Sequence changes in a minibinder against a diamine N-acetyltransferase

The target was a diamine N-acetyltransferase from Cytophagales.

Target sequence: MEQIEIRKARIDDVPAIYDLVKELALFEKAPNEVSSSFDDFIQNGFQENPIFASNLIFFEGKLAGFALWYFRFSTWKGKRLYLEDLYIKEEFRSLGLGKMLLDETVLEAKRTQCTGMMWQVLDWNEPAIQFYSKYGVKFDAGWLNVHLDL

Starting binder sequence: SNPEAERLFKELKELIAKAIKKGNTSAAEELIMLAKAFAMLMALLDDDDDGTSPEEKKAQMQAAIRNIREEIEEMKKAGEL

Structure prediction before any mutation:
Amino acid sequence: MEQIEIRKARIDDVPAIYDLVKELALFEKAPNEVSSSFDDFIQNGFQENPIFASNLIFFEGKLAGFALWYFRFSTWKGKRLYLEDLYIKEEFRSLGLGKMLLDETVLEAKRTQCTGMMWQVLDWNEPAIQFYSKYGVKFDAGWLNVHLDL
Amino acid sequence: SNPEAERLFKELKELIAKAIKKGNTSAAEELIMLAKAFAMLMALLDDDDDGTSPEEKKAQMQAAIRNIREEIEEMKKAGEL
Repeated sequence: MEQIEIRKARIDDVPAIYDLVKELALFEKAPNEVSSSFDDFIQNGFQENPIFASNLIFFEGKLAGFALWYFRFSTWKGKRLYLEDLYIKEEFRSLGLGKMLLDETVLEAKRTQCTGMMWQVLDWNEPAIQFYSKYGVKFDAGWLNVHLDL
Repeated sequence: SNPEAERLFKELKELIAKAIKKGNTSAAEELIMLAKAFAMLMALLDDDDDGTSPEEKKAQMQAAIRNIREEIEEMKKAGEL
């Protein structure tokens, strides 16, 4: 019987989460240009007023992946859970762990009284759009993401 | 696991590292978005038990790979990388 554990990330997990984020994006040389630093994870996720949360998934005691989300407020729809990252390490792919993480994130949205969940897909990637359409989602296009760096 | 998907993911990470080393933040941001979107698809596609055949799931992944490779080539042609 394979042993699978999903649990909420704690402050002691930050080194492991940071390593997974680096594995996801390989930005070790200039993290301030394209991602949050190690201290940013501590300050924004594991202090008094966290602005994101994460679940970790373990397969037979080994860290296999993570989901990371934050809450948004829509003046039209209320509280929404935004899924920022969902990642499974290569050696743990095709074991059902990604779906388990997604399902747990849906349960988190329900438990925290969100009206729904949000994430992104590349609008030119038709196969991915077709894949996600099976989950009964709506695609919201026509809005530009405007970025102002400070 | 899909070996071609894993190869593309590795290529994306190598391109990100290059962009960061060059200080090309625009390319790095775009490539990180691609890598994150692809990683989520990789985590979920074979896990879905909606009755889709393994052959169809493989075809979906192969089509997604092709589209991402085309985007990378367009970025190269445009001098963005």

All structures and effects on binding were predicted by computation, and none was measured in an experiment.

(1) Binder alanine 39 was changed to valine and aspartate 47 to tyrosine in helix 2, and alanine 63 to tyrosine in helix 3. Ala39 had grazed target Leu24, Leu86 and Tyr87, Asp47 had hydrogen-bonded to the target backbone from Gly96 to Lys99, and Ala63 had touched target Pro127. Predicted binding was reduced, and the starting design was kept. Val39 and Tyr63 added packing, but Tyr47 merely rested on target Lys99, and the binder shifted. Losing the backbone hydrogen bonds probably outweighed the gains.

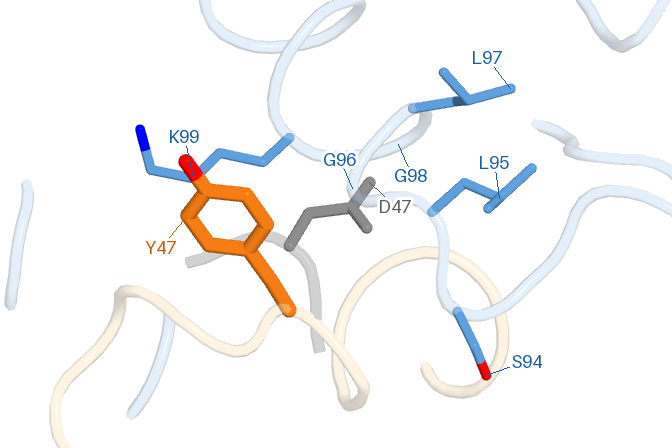
Aspartate 47 to tyrosine beside target Ser94 to Lys99, with the old side chain gray, the new one orange and target residues blue. Throughout, dashed lines are the polar contacts of just the one model drawn; the text follows the consensus of the predictions, so the two can differ.

(2) In binder helix 1, lysine 13 was changed to phenylalanine and isoleucine 16 to leucine. Lys13 had hydrogen-bonded to the backbone of target Glu23, while Ile16 had brushed target Ala25 and Leu26. Predicted binding was greatly reduced, and the mutant was dropped. It could not be placed reliably on the target, leaving its contacts unknown. Phenylalanine's inability to donate a side-chain hydrogen bond may have contributed.

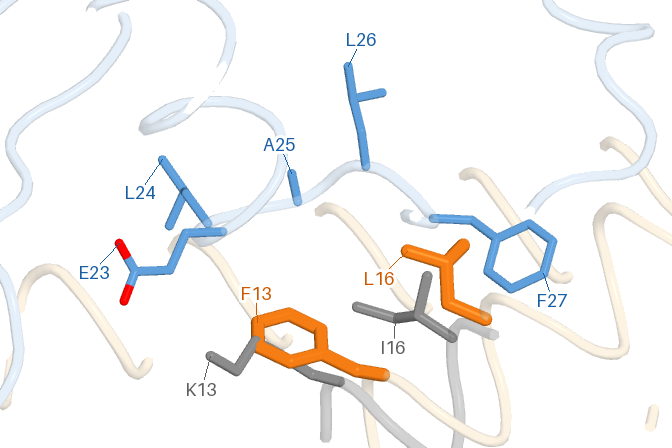
Lysine 13 to phenylalanine and isoleucine 16 to leucine, with target Glu23 to Phe27.

(3) This mutant combined phenylalanine 9 to histidine in helix 1 with alanine 43 to phenylalanine in helix 2. Phe9 had lain against target Leu24 and Tyr87, and Ala43 against target Ile88. The pair reduced predicted binding and was discarded. Phe43 reached target Leu86, Ile88, Arg93 and Gly98, but the binder shifted, moving His9 to target Leu26 and breaking the salt bridge between binder Glu6 and target Arg93. The ring at position 43 may have been too bulky.

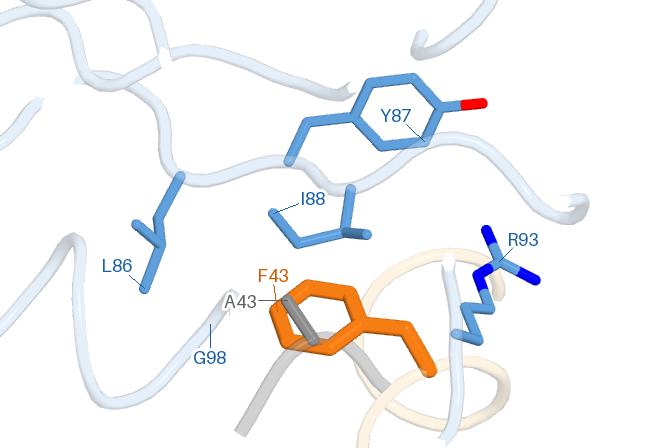
Alanine 43 to phenylalanine, with target Leu86, Ile88, Arg93 and Gly98.

(4) Alanine 64, which lightly touched target Asn125 and Pro127 from binder helix 3, was changed to serine. Predicted binding improved, making this the best design so far. Ser64 hydrogen-bonded to target Asn125 and packed against Pro127, although binder Ser1 lost its backbone bond to target Ser94. The small hydroxyl probably supplied a partner for the asparagine amide without crowding it.

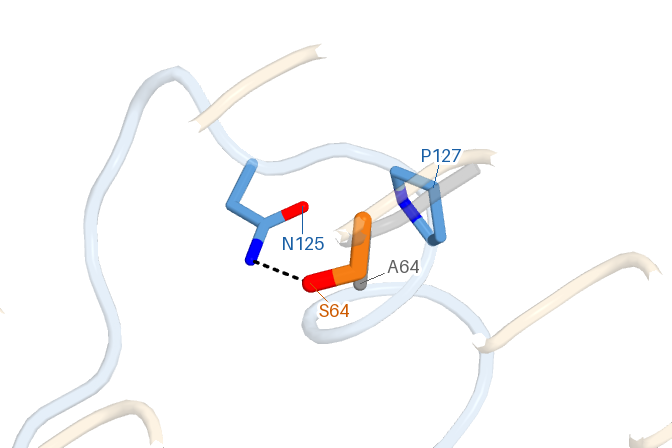
Alanine 64 to serine, with target Asn125 and Pro127.

(5) The changes were lysine 13 to glutamine, isoleucine 32 to threonine and glutamate 71 to glutamine, one in each binder helix. On the target, the old residues had respectively bonded to the Glu23 backbone, grazed Ala25 and leaned on Trp124. Predicted binding was essentially unchanged from the best design so far, which was retained. Gln13 and Gln71 preserved those contacts, and Thr32 sat more firmly on target Ala25, suggesting that neither original charge was essential.

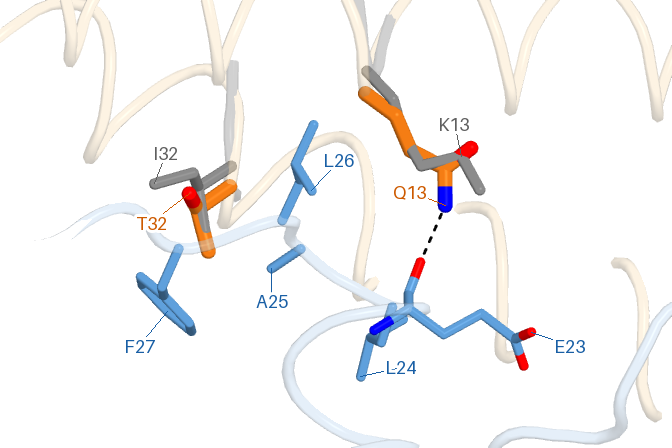
Lysine 13 to glutamine and isoleucine 32 to threonine, with target Glu23 to Phe27.

(6) Binder asparagine 67, lying against target Trp124 from helix 3, was changed to glutamine. This left predicted binding about the same, so Asn67 stayed. The longer amide also reached target Asn125 and Pro127 and hydrogen-bonded to the Glu126 backbone. The cost of ordering a more flexible side chain may have offset these additions.

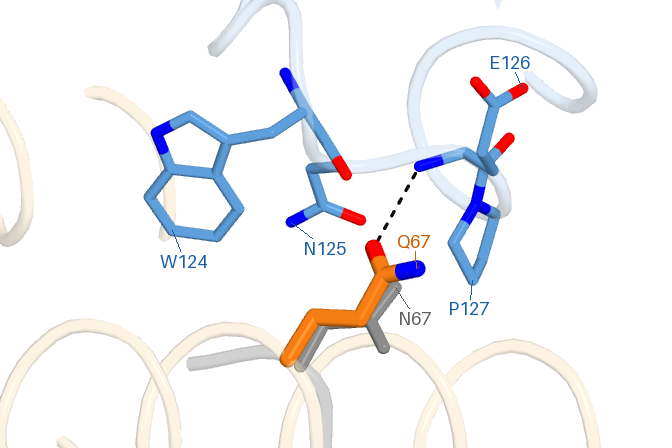
Asparagine 67 to glutamine, with target Trp124 to Pro127.

(7) In the loop after binder helix 2, aspartate 48 was changed to glutamate. Asp48 had touched target Phe131 and formed a salt bridge with Lys134. Predicted binding was effectively unchanged, and the change was not adopted. Glu48 stayed on target Phe131, paired with Lys99 and hydrogen-bonded to Tyr135, apparently trading one lysine partner for another of similar value.

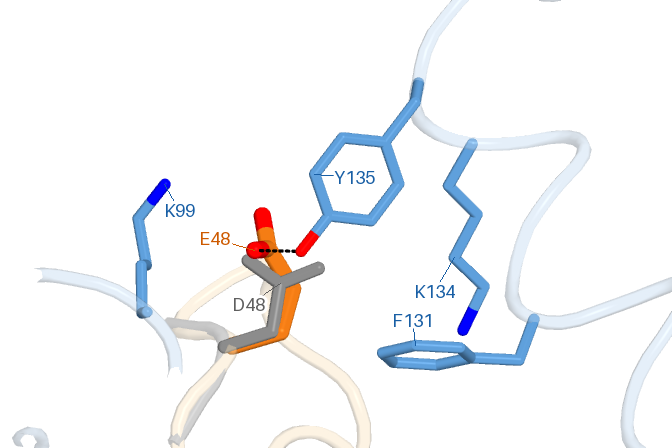
Aspartate 48 to glutamate, with target Lys99, Phe131, Lys134 and Tyr135.

(8) Glycine 51 to leucine, in the same binder loop, was paired with glutamate 71 to arginine in helix 3. Gly51 had lacked a consistent partner, whereas Glu71 had rested on target Trp124. With predicted binding about the same, neither change was kept. Leu51 met target Lys134 and Tyr135, and Arg71 remained on target Trp124. Hydrogen bonds from binder Asp46 and Asp47 to target Ser94 and Leu97, respectively, were lost, perhaps cancelling the added packing.

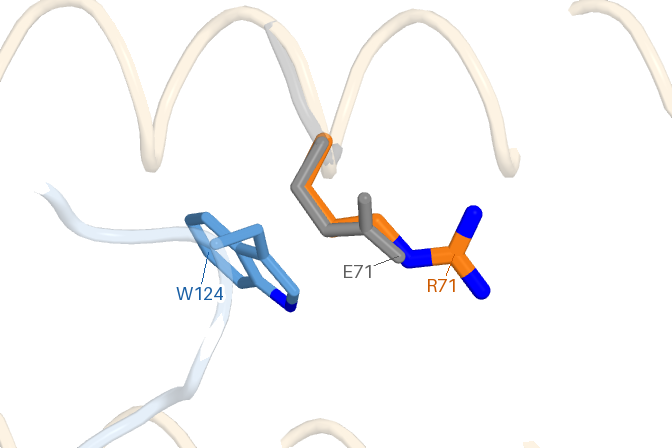
Glutamate 71 to arginine, with target Trp124.

(9) Binder lysine 36 was changed to tryptophan in helix 2, and serine 64 to aspartate in helix 3. Lys36 had touched target Leu24 and formed salt bridges with Glu84 and Asp85; Ser64 had bonded to target Asn125. Predicted binding was sharply reduced, and the mutant was set aside. No dependable arrangement of the complex emerged. Placing a bulky neutral ring at an acidic patch was a plausible cause, although the new charge at position 64 could also have mattered.

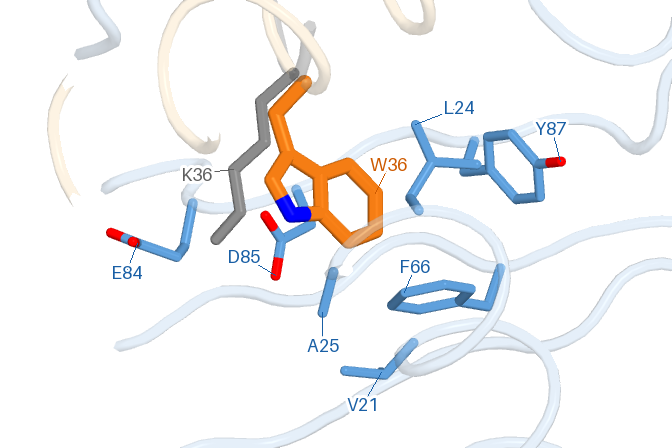
Lysine 36 to tryptophan, with target Leu24, Glu84, Asp85 and Tyr87.

(10) This mutant carried lysine 13 to arginine, alanine 35 to isoleucine in helix 2, and glutamate 71 to arginine. Their respective target partners had been the Glu23 backbone, Leu24 (marginally) and Trp124. Predicted binding was largely unchanged, and the best design so far stood. Both arginines maintained the old contacts, and Ile35 met target Ala25. Binder Phe9 left target Leu24 and Tyr87 for Arron-adjacent packing at Arg93, so contacts seemed to be redistributed without net benefit.

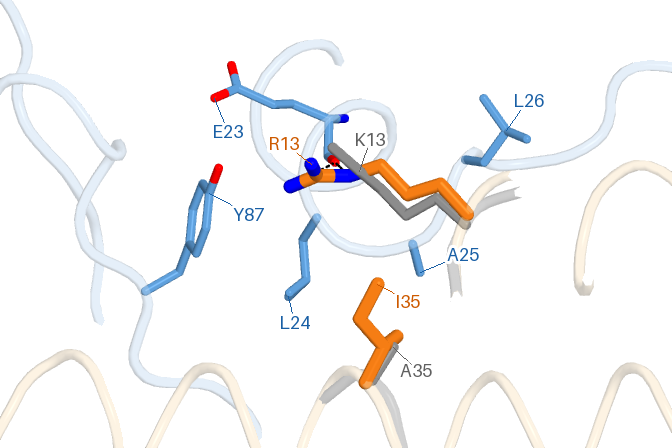
Lysine 13 to arginine and alanine 35 to isoleucine, with target Glu23 to Leu26 and Tyr87.

(11) Glutamate 6 in binder helix 1 was changed to asparagine. It had formed a salt bridge with target Arg93 while lying near the like-charged Glu90. No clear difference in predicted binding followed, and Glu6 was retained. Asn6 hydrogen-bonded to both target residues, so relief of the repulsion probably balanced the lost attraction.

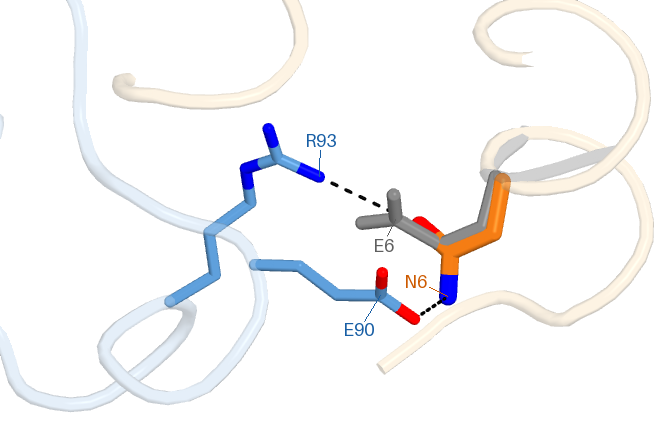
Glutamate 6 to asparagine, with target Glu90 and Arg93.

(12) Binder helix 3 received glutamine 60 to tyrosine, alanine 63 to glycine and glutamate 71 to arginine. Gln60 had skimmed target Pro127, Gln130 and Phe131, Ala63 had touched target Pro127, and Glu71 target Trp124. Predicted binding improved, and all three changes were carried forward. Tyr60 lay across target Pro127, Gln130, Phe131 and Lys134, Gly63 made only faint contact, and Arg71 stayed on target Trp124. The ring's broad coverage of the target helix may have outweighed hydrogen bonds lost at binder Asp46 and Asp47, although its effect was not isolated.

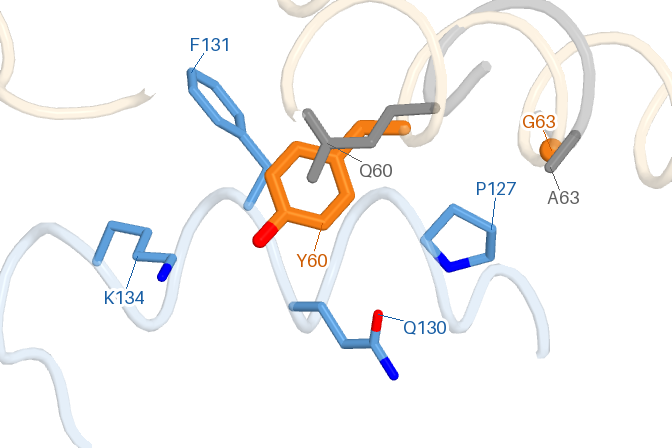
Glutamine 60 to tyrosine and alanine 63 to glycine, with target Pro127, Gln130, Phe131 and Lys134.

(13) Leucine 41 was changed to phenylalanine in binder helix 2, and glycine 51 to leucine in the loop. Leu41 had contacted target Ala128 and Tyr132, while Gly51 had no lasting partner. Together the changes improved predicted binding, and the mutant became the best design so far. Phe41 packed against target Ala128 and Phe131, Leu51 touched target Lys134 and made a backbone hydrogen bond to it, and binder Asp47 regained bonds to target Gly96 and Leu97. Aromatic packing and a better-anchored loop could both have contributed.

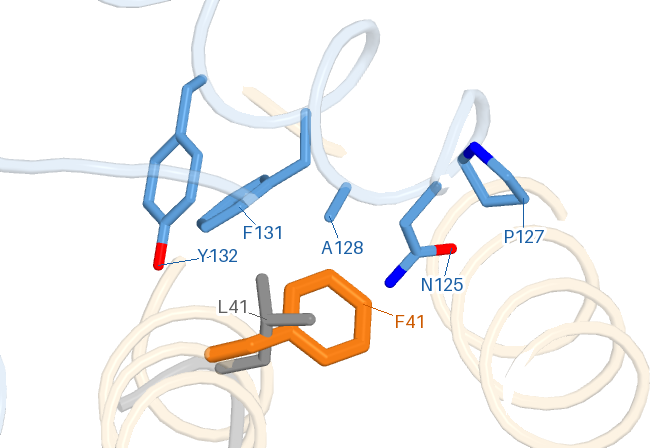
Leucine 41 to phenylalanine, with target Ala128, Phe131 and Tyr132.

(14) The binder changes were glutamate 6 to aspartate, aspartate 47 to serine and, in the loop, threonine 52 to asparagine. Glu6 had paired with target Arg93, Asp47 had bonded to the target backbone from Gly96 to Lys99, and Thr52 had touched target Lys134. A large reduction in predicted binding followed, and none was kept. Asn52 hydrogen-bonded to target Lys134, but Asp6 lacked the salt bridge and Ser47 bonded only to target Gly98 and Lys99. A hydroxyl probably replaced the carboxylate poorly at this helix start, where exposed backbone amides favor negative charge.

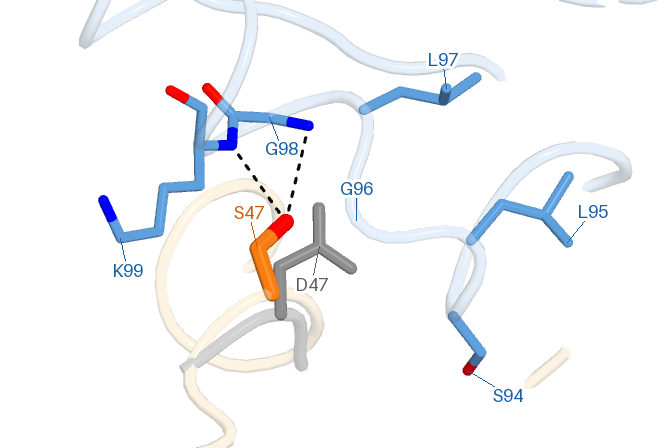
Aspartate 47 to serine, with target Ser94 to Lys99.

(15) Glutamate 6 to aspartate and aspartate 47 to serine were combined with aspartate 48 to proline in the binder loop. On the target, the old residues had engaged Arg93, the Gly96 to Lys99 backbone and Phe131, respectively. Predicted binding was reduced, so the mutant was rejected. Asp6 kept the salt bridge here, but Ser47 made no bonds to that backbone, and Pro48 only grazed target Gly96. This again implicated the loss of Asp47, although the contacts did not explain why the reduction was smaller than in mutant 14.

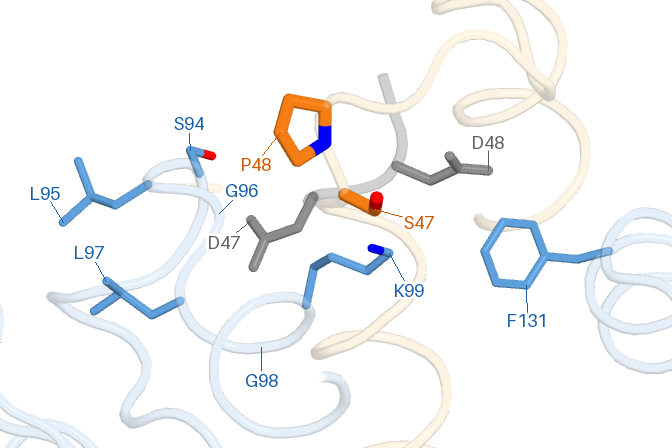
Aspartate 47 to serine and aspartate 48 to proline, with target Ser94 to Lys99 and Phe131.

(16) Binder helix 1 received phenylalanine 9 to leucine, lysine 13 to arginine and lysine 21 to glutamate. Phe9 had rested on target Leu24 and Tyr87, Lys13 had engaged target Glu23 and Leu26, and Lys21 had no regular contact. Predicted binding remained about the same, and the changes were not retained. Leu9 made only glancing contacts. Arg13 kept the backbone bond to target Glu23 and added a hydrogen bond to Tyr87, possibly compensating for the looser packing and its own proximity to the positive target Arg93.

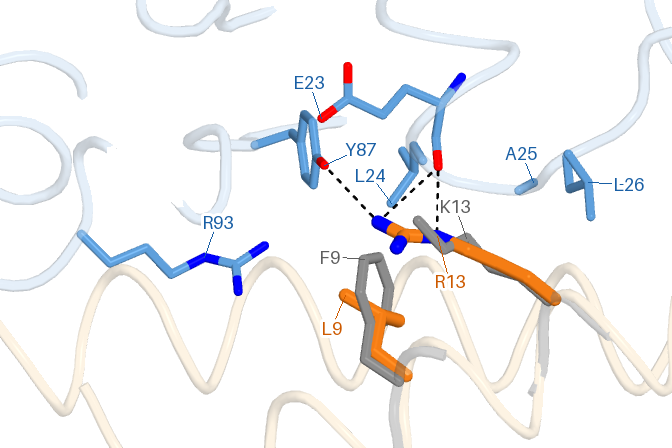
Lysine 13 to arginine and phenylalanine 9 to leucine, with target Glu23, Leu24, Tyr87 and Arg93.

(17) Across the three binder helices, glutamate 6 was changed to tyrosine, phenylalanine 41 to isoleucine and isoleucine 68 to methionine. Glu6 had paired with target Arg93, Phe41 had touched target Ala128 and Phe131, and Ile68 target Trp124. Predicted binding was strongly reduced, and the mutant was discarded. Tyr6 lay on target Glu90 and Arg93 without a salt bridge, while Ile41 and Met68 added target Tyr132 and Leu122, respectively. Binder Asp47 lost its bond to target Leu97. Branched isoleucine may have fitted less well than a flat ring, but the contacts did not clearly account for so large an effect.

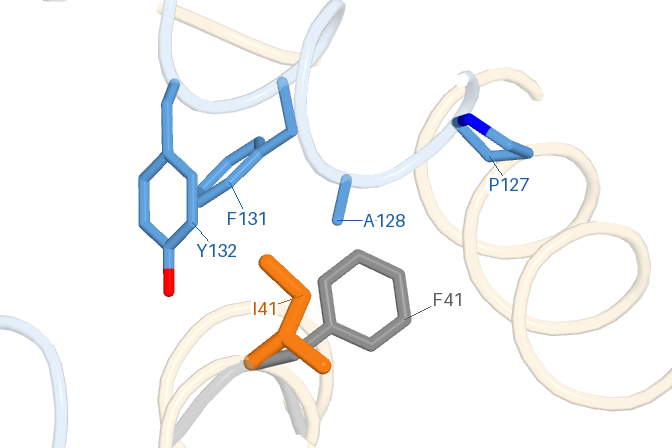
Phenylalanine 41 to isoleucine, with target Pro127, Ala128, Phe131 and Tyr132.

(18) Asparagine 67 in binder helix 3, which now touched target Trp124 and hydrogen-bonded to Asn125, was changed to alanine. Predicted binding was essentially unchanged, and Asn67 was kept. Ala67 still met target Trp124 but lost the hydrogen bond, which therefore appeared to contribute little.

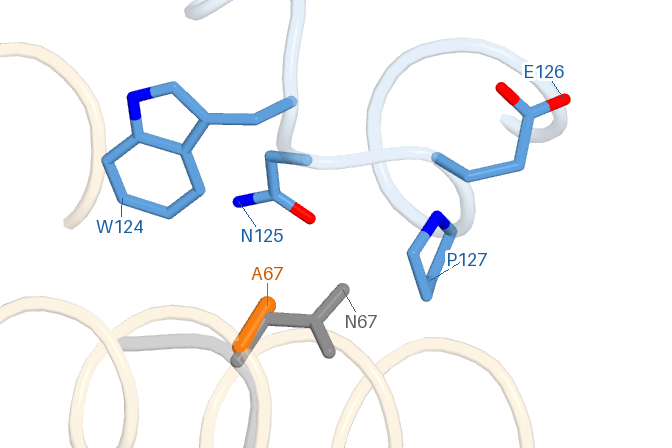
Asparagine 67 to alanine, with target Trp124 to Pro127.

Mutant 13 was the best design overall, with a confidently modelled interface and greatly improved predicted binding relative to the start. It carried leucine 41 to phenylalanine, glycine 51 to leucine, glutamine 60 to tyrosine, alanine 63 to glycine, alanine 64 to serine and glutamate 71 to arginine.

Final binder sequence: SNPEAERLFKELKELIAKAIKKGNTSAAEELIMLAKAFAMFMALLDDDDDLTSPEEKKAYMQGSIRNIRERIEEMKKAGEL

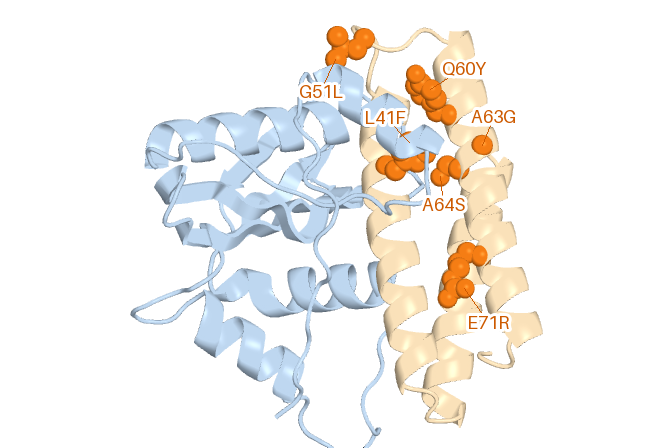
The final complex, with the target pale blue, the binder pale orange and side chains that differ from the start as orange spheres.

The predictions favored a hydrophobic face on binder helix 2, where Met40, Phe41, Leu44 and Leu45 covered a target surface including Leu86, Trp119, Ala128 and Phe131. Charged residues flanked it: Lys36 against target Glu84 and Asp85, and Asp47 against the target backbone from Gly96 to Lys99. They also favored a small hydroxyl at binder position 64 for target Asn125 and, within combined changes, aromatic rings at 41 and 60 around target Phe131 and leucine at 51 beside target Lys134. Binder positions 67 and 71 accepted several side chains against target Trp124, and position 13 accepted long hydrogen-bond donors.

The predictions disfavored mutants that replaced binder Asp47 or put bulky rings at positions 13, 36 or 43, although each of these changes was tested alongside others. Extra contacts alone often left predicted binding unchanged, and did not rescue mutants that lost the carboxylate at position 47.